User: The target is a bacterial PadR family transcriptional regulator.

Target sequence: MKEQNELKKGSTQTLILAVLSDSPSHGYAIAREIERRSASALKMGEGALYPALRALETDGFISSAWEVQISGPARKVYTLTGKGHGELARQRSAWQKFSDAVNSVIGGAPHGQPT

Starting minibinder: SEEIEKAIEEFEKKVKGKTLKEIIEEAEKIARKDPELMELVLKNYAKLRKILFKAVKKEYPELDEETRQELAAAKMNELHDAAKKIIDEVRSQ

Predicted complex (target, then binder):
């Protein structure tokens, strides 16, 4: 996988939180869902994914539990916590403000008319 | 069992020094050519997990121990699912 699509650490965390806000998931499914939603524009390697999951769990934004399978090894399932929902909301708001600011400069149309 | 232990030892020799991707590819190859052997390999979760952890440690020296353990567990599941799918395909033919 080419490294040009590699996410910055902060963006990686936001994407994980967003996927988990829809449902609990195991790590591979999280990575695949990010790729699917971005139409393959964003690809998350396991070297970025698992440190981000660990950091999010350490900070209390996600929790994990082992899921027993009928066949095969148990797998770790991650769930967004209440604190994680709040952090996602904060990160969405911060992104929206940043995106609006950038678009005001490059979009050409007056923002917040009539100021 | 002795069969299971011999099978995992044979697998370990085949994947020595390989990357995580190459280890999974080797498991898929074995599953296609010798599904009975691969099934025995899959029964030794502990040893297979150790093989994968060694590869994680070599491939990702920058990750801490806890993260390496989580990645190894994820790769154990990936390998199991990939090999099992092929075993089922071969036996349905």
């Amino acid at each position: 996988m080419k490294e040009q699509n590699e996410l910055k650490k902060g963006s990686t965390q936001t994407l994980i939180l967003a996927v988990l806000s829809d449902s609990p998931s195991h790590g591979y499914a999280i990575a695949r869902e990010i790729e699917r939603r971005s139409a393959s524009a964003l690809k998350m390697g396991e070297g970025a994914l698992y440190p981000a999951l660990r950091a999010l769990e350490t900070d209390g934004f996600i929790s994990s539990a082992w899921e027993v399978q009928i066949s095969g090894p148990a797998r770790k399932v991650y769930t967004l916590t209440g604190k994680g929902h709040g952090e996602l909301a904060r990160q969405r708001s911060a992104w929206q403000k940043f995106s609006d600011a950038v678009n005001s400069v490059i979009g050409g149309a007056p923002h917040g008319q009539p100021t | 069992s002795e069969e299971i232990e011999k099978a995992i030892e044979e697998f370990e020799k085949k994947v020595k020094g390989k990357t995580l991707k190459e280890i999974i590819e080797e498991a898929e190859k074995i599953a296609r050519k010798d599904p009975e052997l691969m099934e025995l390999v899959l029964k030794n979760y502990a040893k297979l997990r150790k093989i994968l952890f060694k590869a994680v440690k070599k491939e990702y020296p920058e990750l801490d121990e806890e993260t390496r353990q989580e990645l190894a567990a994820a790769k154990m599941n990936e390998l199991h699912d990939a090999a099992k799918k092929i075993i089922d395909e071969v036996r349905s033919q």

All structures and shifts in binding here are computed predictions, unconfirmed by measurement.

The first variant combines E66K and H80Y. Binder Glu66 forms a salt bridge with target Arg54, and binder His80 rests against the target's Gly72 and Pro73. What does the pair do to the strength of the complex?

Advisor: It is predicted to strengthen it, so both changes are kept. Tyr80 covers the target's Ser71 to Pro73 loop and hydrogen-bonds to the Gly72 backbone. That may outweigh placing Lys66 near the positive target Arg54, though neither change is tested alone.

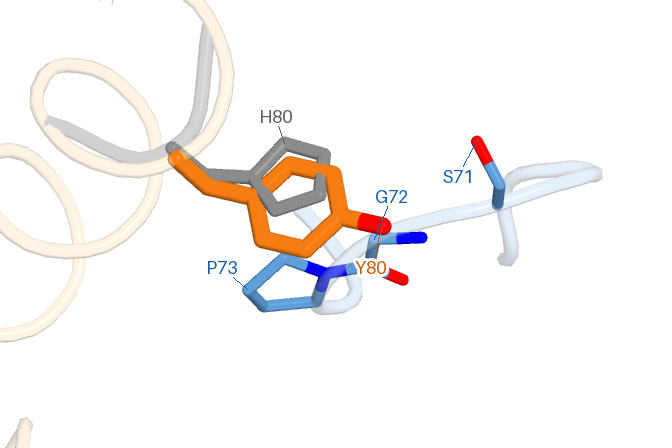
H80Y is shown with the old side chain gray, the new one orange, and target Ser71, Gly72 and Pro73 blue. The close-ups each come from a single predicted structure, whose polar contacts are dashed; a bond that most other predictions lack is treated as absent in the text.

User: Binder Tyr45, in helix 4, also lies against that loop and bonds to its backbone. Rate Y45F with Y80Q as positive, negative or null for affinity.

Advisor: Negative, by prediction. Phe45 keeps its packing but loses the hydrogen bond, and Gln80 reaches only target Pro73. The hold on the loop probably loosens, despite a new bond from binder Lys84 to target Ser71.

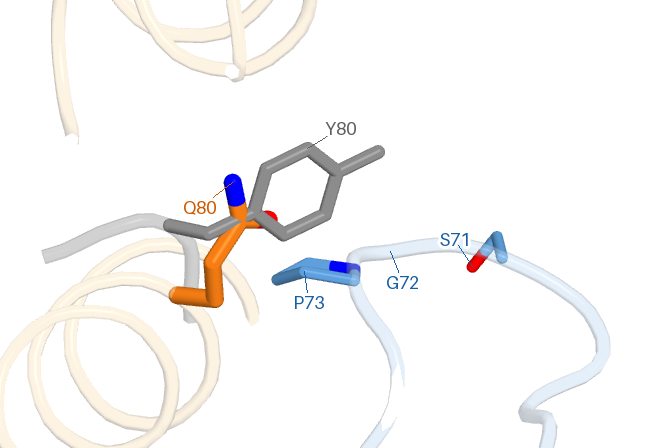
Y80Q is shown beside target Ser71, Gly72 and Pro73.

User: L71N with Y80K replaces a helix 5 leucine touching target Glu46 and Tyr50, plus the tyrosine covering the loop. Does binding drop?

Advisor: Yes, predicted binding drops sharply, and the binder cannot be placed reliably. Exchanging two packing side chains for polar ones plausibly weakens both patches.

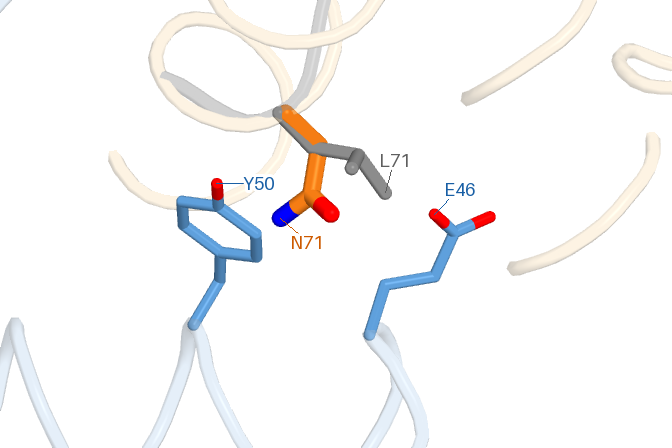
L71N is overlaid on the earlier design's pose, near target Glu46 and Tyr50.

User: Binder Leu20, in helix 2, grazes target Glu46, and binder Leu63, in a loop, sits against target Pro51. Which way do L20F and L63Y shift affinity?

Advisor: Steeply downward in the prediction, with no dependable bound structure. The aromatic rings may be too bulky for the fold or the interface, but there are no contacts to confirm it.

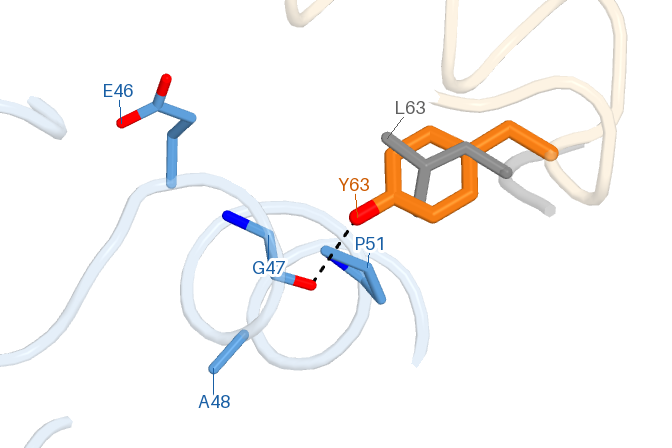
L63Y is shown with target Glu46, Gly47, Ala48 and Pro51.

User: Binder Glu70, in helix 5, forms salt bridges with target Arg54 and Lys76 and a hydrogen bond with target Tyr78. Is E70D a gain-of-affinity substitution?

Advisor: Yes, computed affinity improves, making this the best design so far. Asp70 gives up the hydrogen bond but keeps both salt bridges. The shorter acid may fit more comfortably between the two positive side chains.

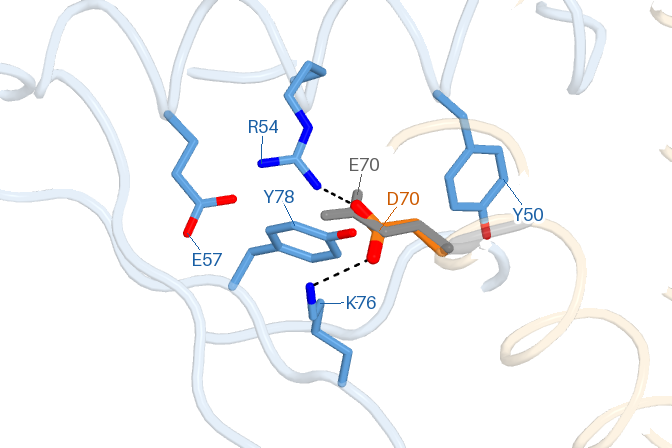
E70D is shown among target Arg54, Lys76 and Tyr78.

User: The binder's loop residue Tyr60 lies against target Glu46 and Gly47, hydrogen-bonding to the former. What is the impact of Y60Q on binding strength?

Advisor: Predicted binding strength decreases. Gln60 only brushes target Gly47, so the lost ring packing and hydrogen bond are the likely cost.

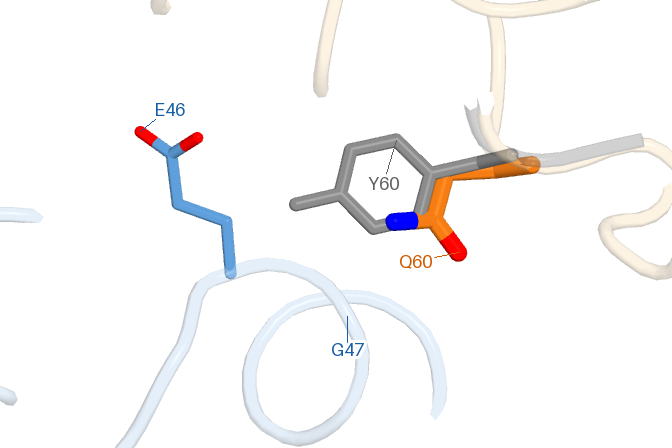
Y60Q is shown beside target Glu46 and Gly47.

User: Binder Lys84, in helix 5, has no lasting contact with the target. What does K84A do to the complex?

Advisor: Nothing notable is predicted, and Lys84 stays. Alanine makes no lasting contact either. A hydrogen bond from binder Tyr80 to target Ser71 disappears, suggesting that it contributes little.

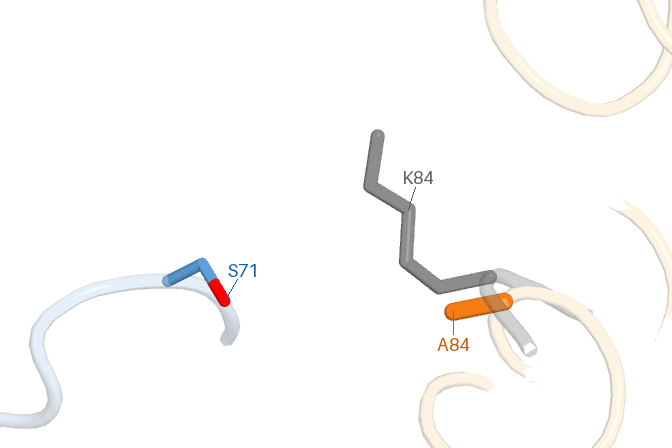
K84A is shown with target Ser71.

User: Binder Asp70 pairs with target Arg54 and Lys76, while binder Glu78, on the same helix, skims target Tyr28. How would you rate D70Q with E78I?

Advisor: Negative for modelled affinity. Ile78 settles against Tyr28, but neutral Gln70 forms neither salt bridge. The missing charge is a plausible cause, though the two effects are not separated.

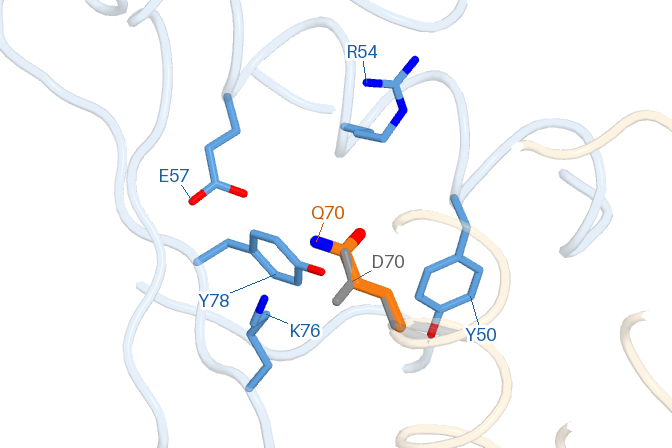
D70Q is shown among target Arg54, Glu57 and Lys76.

User: Binder Glu59, in helix 4, sits near the similarly charged target Glu46, and binder Leu71 touches target Glu46 and Tyr50. Does binding drop with E59Q and L71F?

Advisor: No, it is expected to hold steady, and neither change is kept. Gln59 removes the repulsion and Phe71 packs where leucine did, but binder Tyr60 loses its hold on Glu46. Gains and losses may cancel.

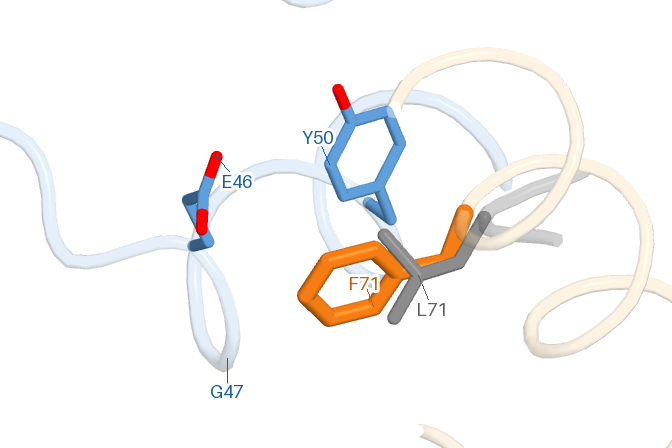
L71F is shown against target Glu46, Gly47 and Tyr50.

User: In binder helix 5, Lys66 lies along target Arg54 and Ala74 against target Tyr50. Predict how K66R with A74L shifts affinity.

Advisor: Downward, with a large predicted loss. Arg66 pairs with target Glu57 but approaches the positive target Lys76, and Leu74 reaches target Tyr28, Glu46 and Tyr50. Binder Tyr60 and Asp70 both lose contacts, so the bulkier leucine may wedge the helix out of position, although Arg66 could share the blame.

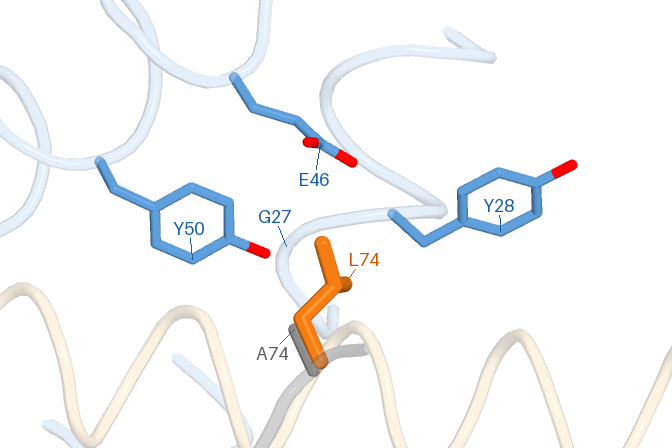
A74L is shown among target Tyr28, Glu46 and Tyr50.

User: Binder Tyr80 spans target Ser71, Gly72 and Pro73. Does Y80M gain affinity?

Advisor: No, it reduces predicted affinity. Met80 touches only Pro73. A broad, flat ring probably covers this glycine and proline loop better than a flexible hydrophobic chain.

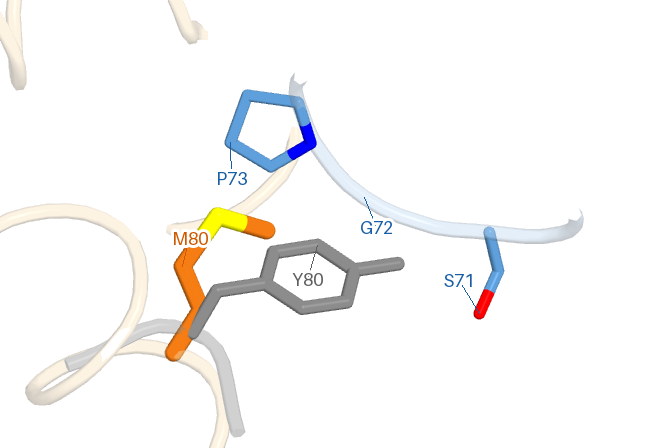
Y80M is shown beside target Ser71, Gly72 and Pro73.

User: D70Y replaces the binder acid that pairs with target Arg54 and Lys76. How does it affect binding strength?

Advisor: Computed binding strength decreases. Tyr70 lies against target Arg54, Glu57, Lys76 and Tyr78 and hydrogen-bonds to Glu57. That added contact apparently cannot replace charge pairing.

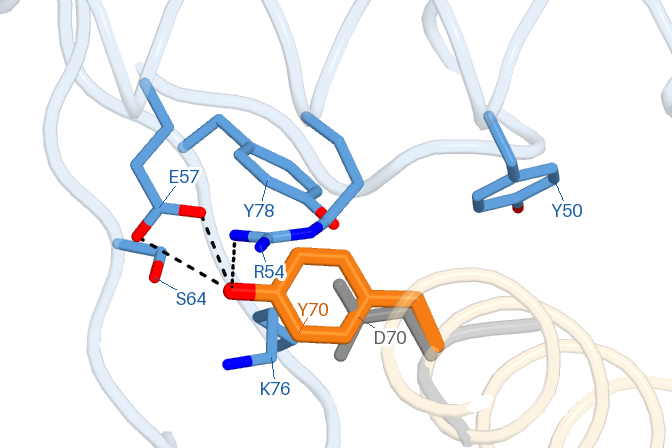
D70Y is shown among target Arg54, Glu57, Lys76 and Tyr78.

User: Binder Thr67, in helix 5, rests on target Tyr50 and Pro51. What does T67V do to the strength of the complex?

Advisor: Nothing notable in the prediction, so Thr67 stays. Similarly sized valine keeps both contacts and reaches target Arg54, suggesting that shape matters more than the hydroxyl. Binder Asp70 loses its bridge to Arg54 without evident net cost.

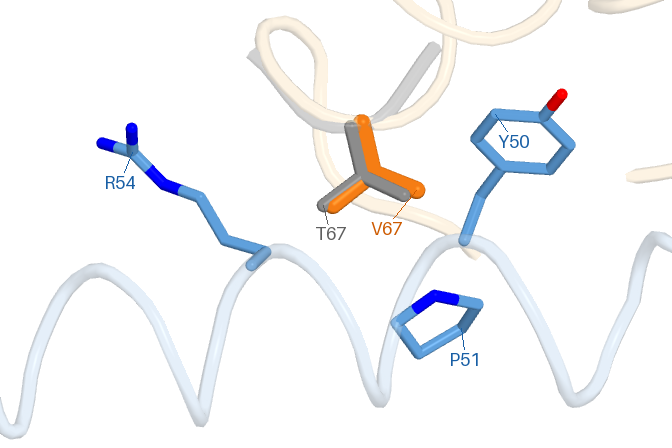
T67V is shown against target Tyr50, Pro51 and Arg54.

User: Binder Tyr45 bonds to the target's Gly72 backbone, and binder Asp70 holds its two salt bridges. Is Y45H with D70N positive, negative or null?

Advisor: Strongly negative for predicted affinity, with no trustworthy placement of the binder. Histidine has less reach than tyrosine and asparagine lacks the charge, so two anchors may fail together.

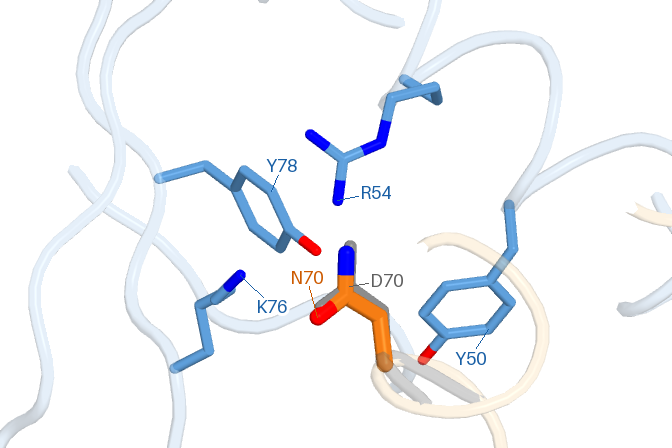
D70N is overlaid on the earlier design's pose, near target Arg54 and Lys76.

User: Binder Glu78 makes only glancing contact with target Tyr28. Does binding drop with E78K?

Advisor: No, modelled binding holds steady, and Glu78 stays. Lys78 leans on Tyr28, but charge seems to matter little at this position.

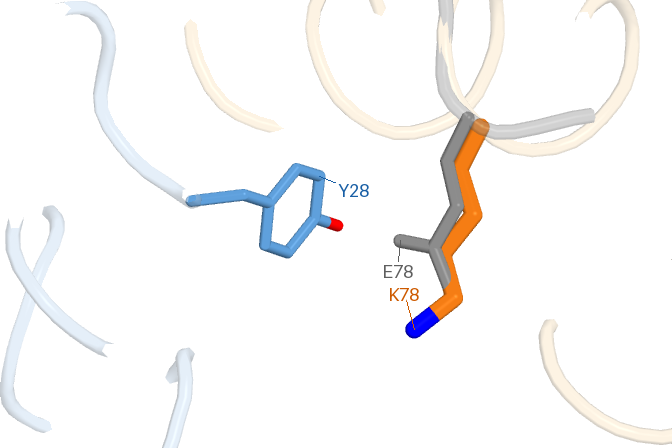
E78K is shown beside target Tyr28.

User: Y45P with D70E alters the binder tyrosine on target Gly72 and Pro73, and the aspartate between target Arg54 and Lys76. Which way does affinity move?

Advisor: It is predicted to fall a long way. Pro45 has no stable target contact, and Glu70 keeps a salt bridge only to Lys76. Restoring glutamate undoes an earlier gain, and proline probably adds to the damage by removing the ring and straining helix 4.

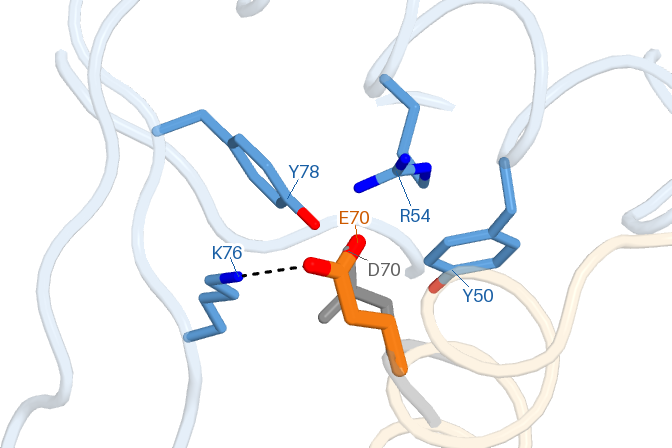
D70E is shown among target Arg54, Lys76 and Tyr78.

User: Binder Tyr60 touches target Gly47 and hydrogen-bonds to target Glu46. Is Y60E a gain for affinity?

Advisor: No, expected affinity declines. Glu60 scarcely reaches Gly47. An acid is a poor partner for Glu46, but neutral glutamine also loses here, pointing to the missing tyrosine as the main cause.

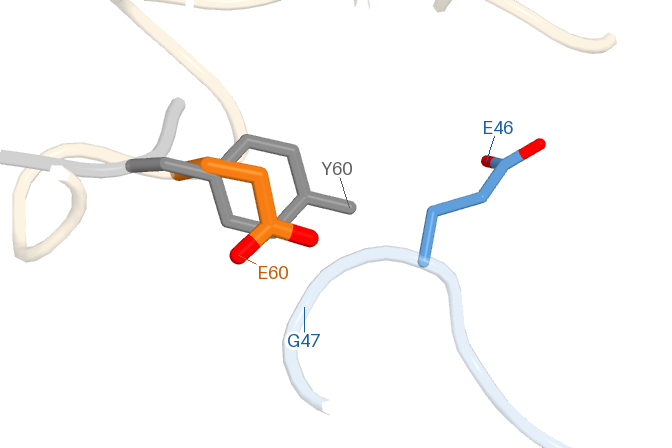
Y60E is shown beside target Glu46 and Gly47.

User: Binder Glu9, in helix 1, has no persistent target contact, while binder Ala74 sits against target Tyr50. What is the impact of E9D with A74G?

Advisor: Predicted binding strength increases, and both changes join the best design so far. Asp9 stays out of contact, and Gly74 only grazes target Tyr28 and Tyr50. However, binder Asn77 and Glu78 now rest on Tyr28, and binder Asp81 hydrogen-bonds to it. Removing the methyl group may let helix 5 settle closer, though a contribution from Asp9 cannot be excluded.

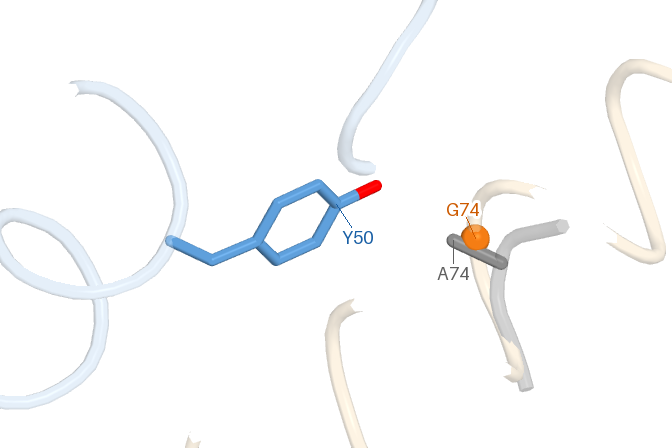
A74G is shown beside target Tyr50.

User: Binder Thr67 touches target Tyr50 and Pro51, and binder Asp70 now pairs only with target Lys76. What do T67S and D70S do to the complex?

Advisor: They are predicted to weaken it greatly, leaving the bound arrangement uncertain. The serines remove a packing methyl group and a negative charge, and either loss could contribute.

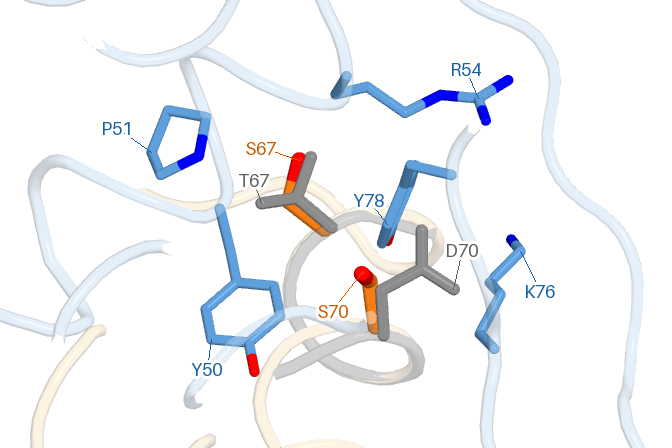
D70S and T67S are overlaid on the earlier design's pose, near target Tyr50, Pro51 and Lys76.

User: Which design is best overall?

Advisor: The one carrying E9D, E66K, E70D, A74G and H80Y. It is predicted to bind far better than the starting design, with a confidently modelled interface.

Final sequence: SEEIEKAIDEFEKKVKGKTLKEIIEEAEKIARKDPELMELVLKNYAKLRKILFKAVKKEYPELDEKTRQDLAAGKMNELYDAAKKIIDEVRSQ

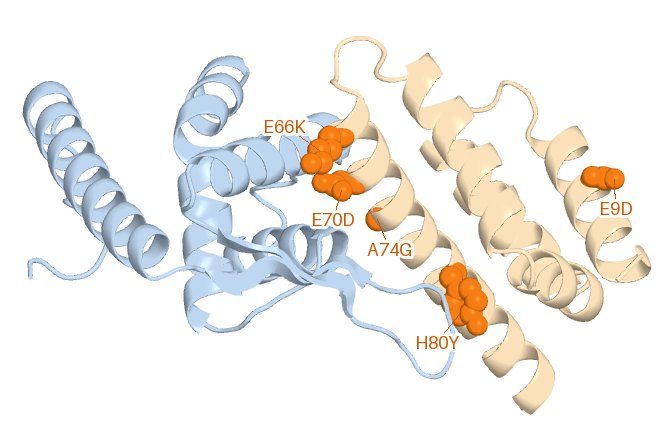
The final complex is shown with the target pale blue, the binder pale orange, and side chains that differ from the start as orange spheres.

User: What does this target want from a binder?

Advisor: The predictions favor tyrosines at binder positions 45 and 80 against the target's loop around Gly72 and Pro73, another at 60 against target Glu46 and Gly47, and a short acid at 70 paired with target Lys76.

They also favor a compact, branched side chain at binder position 67, a hydrophobic one at 71 against target Tyr50, and very little bulk at 74, although the evidence for 71 and 74 comes from paired changes. Binder Lys75 and Asp81 form modelled salt bridges with target Glu46 and Arg75, respectively, and binder Asn77 bonds to the target loop's backbone, but no variant tests them. Binder positions 78 and 84 appear tolerant.

The predictions disfavor trading the tyrosines for flexible side chains, neutralizing position 70 and, less certainly, enlarging positions 63 or 74. Extra contacts alone do not ensure better predicted binding, especially when they displace an existing anchor.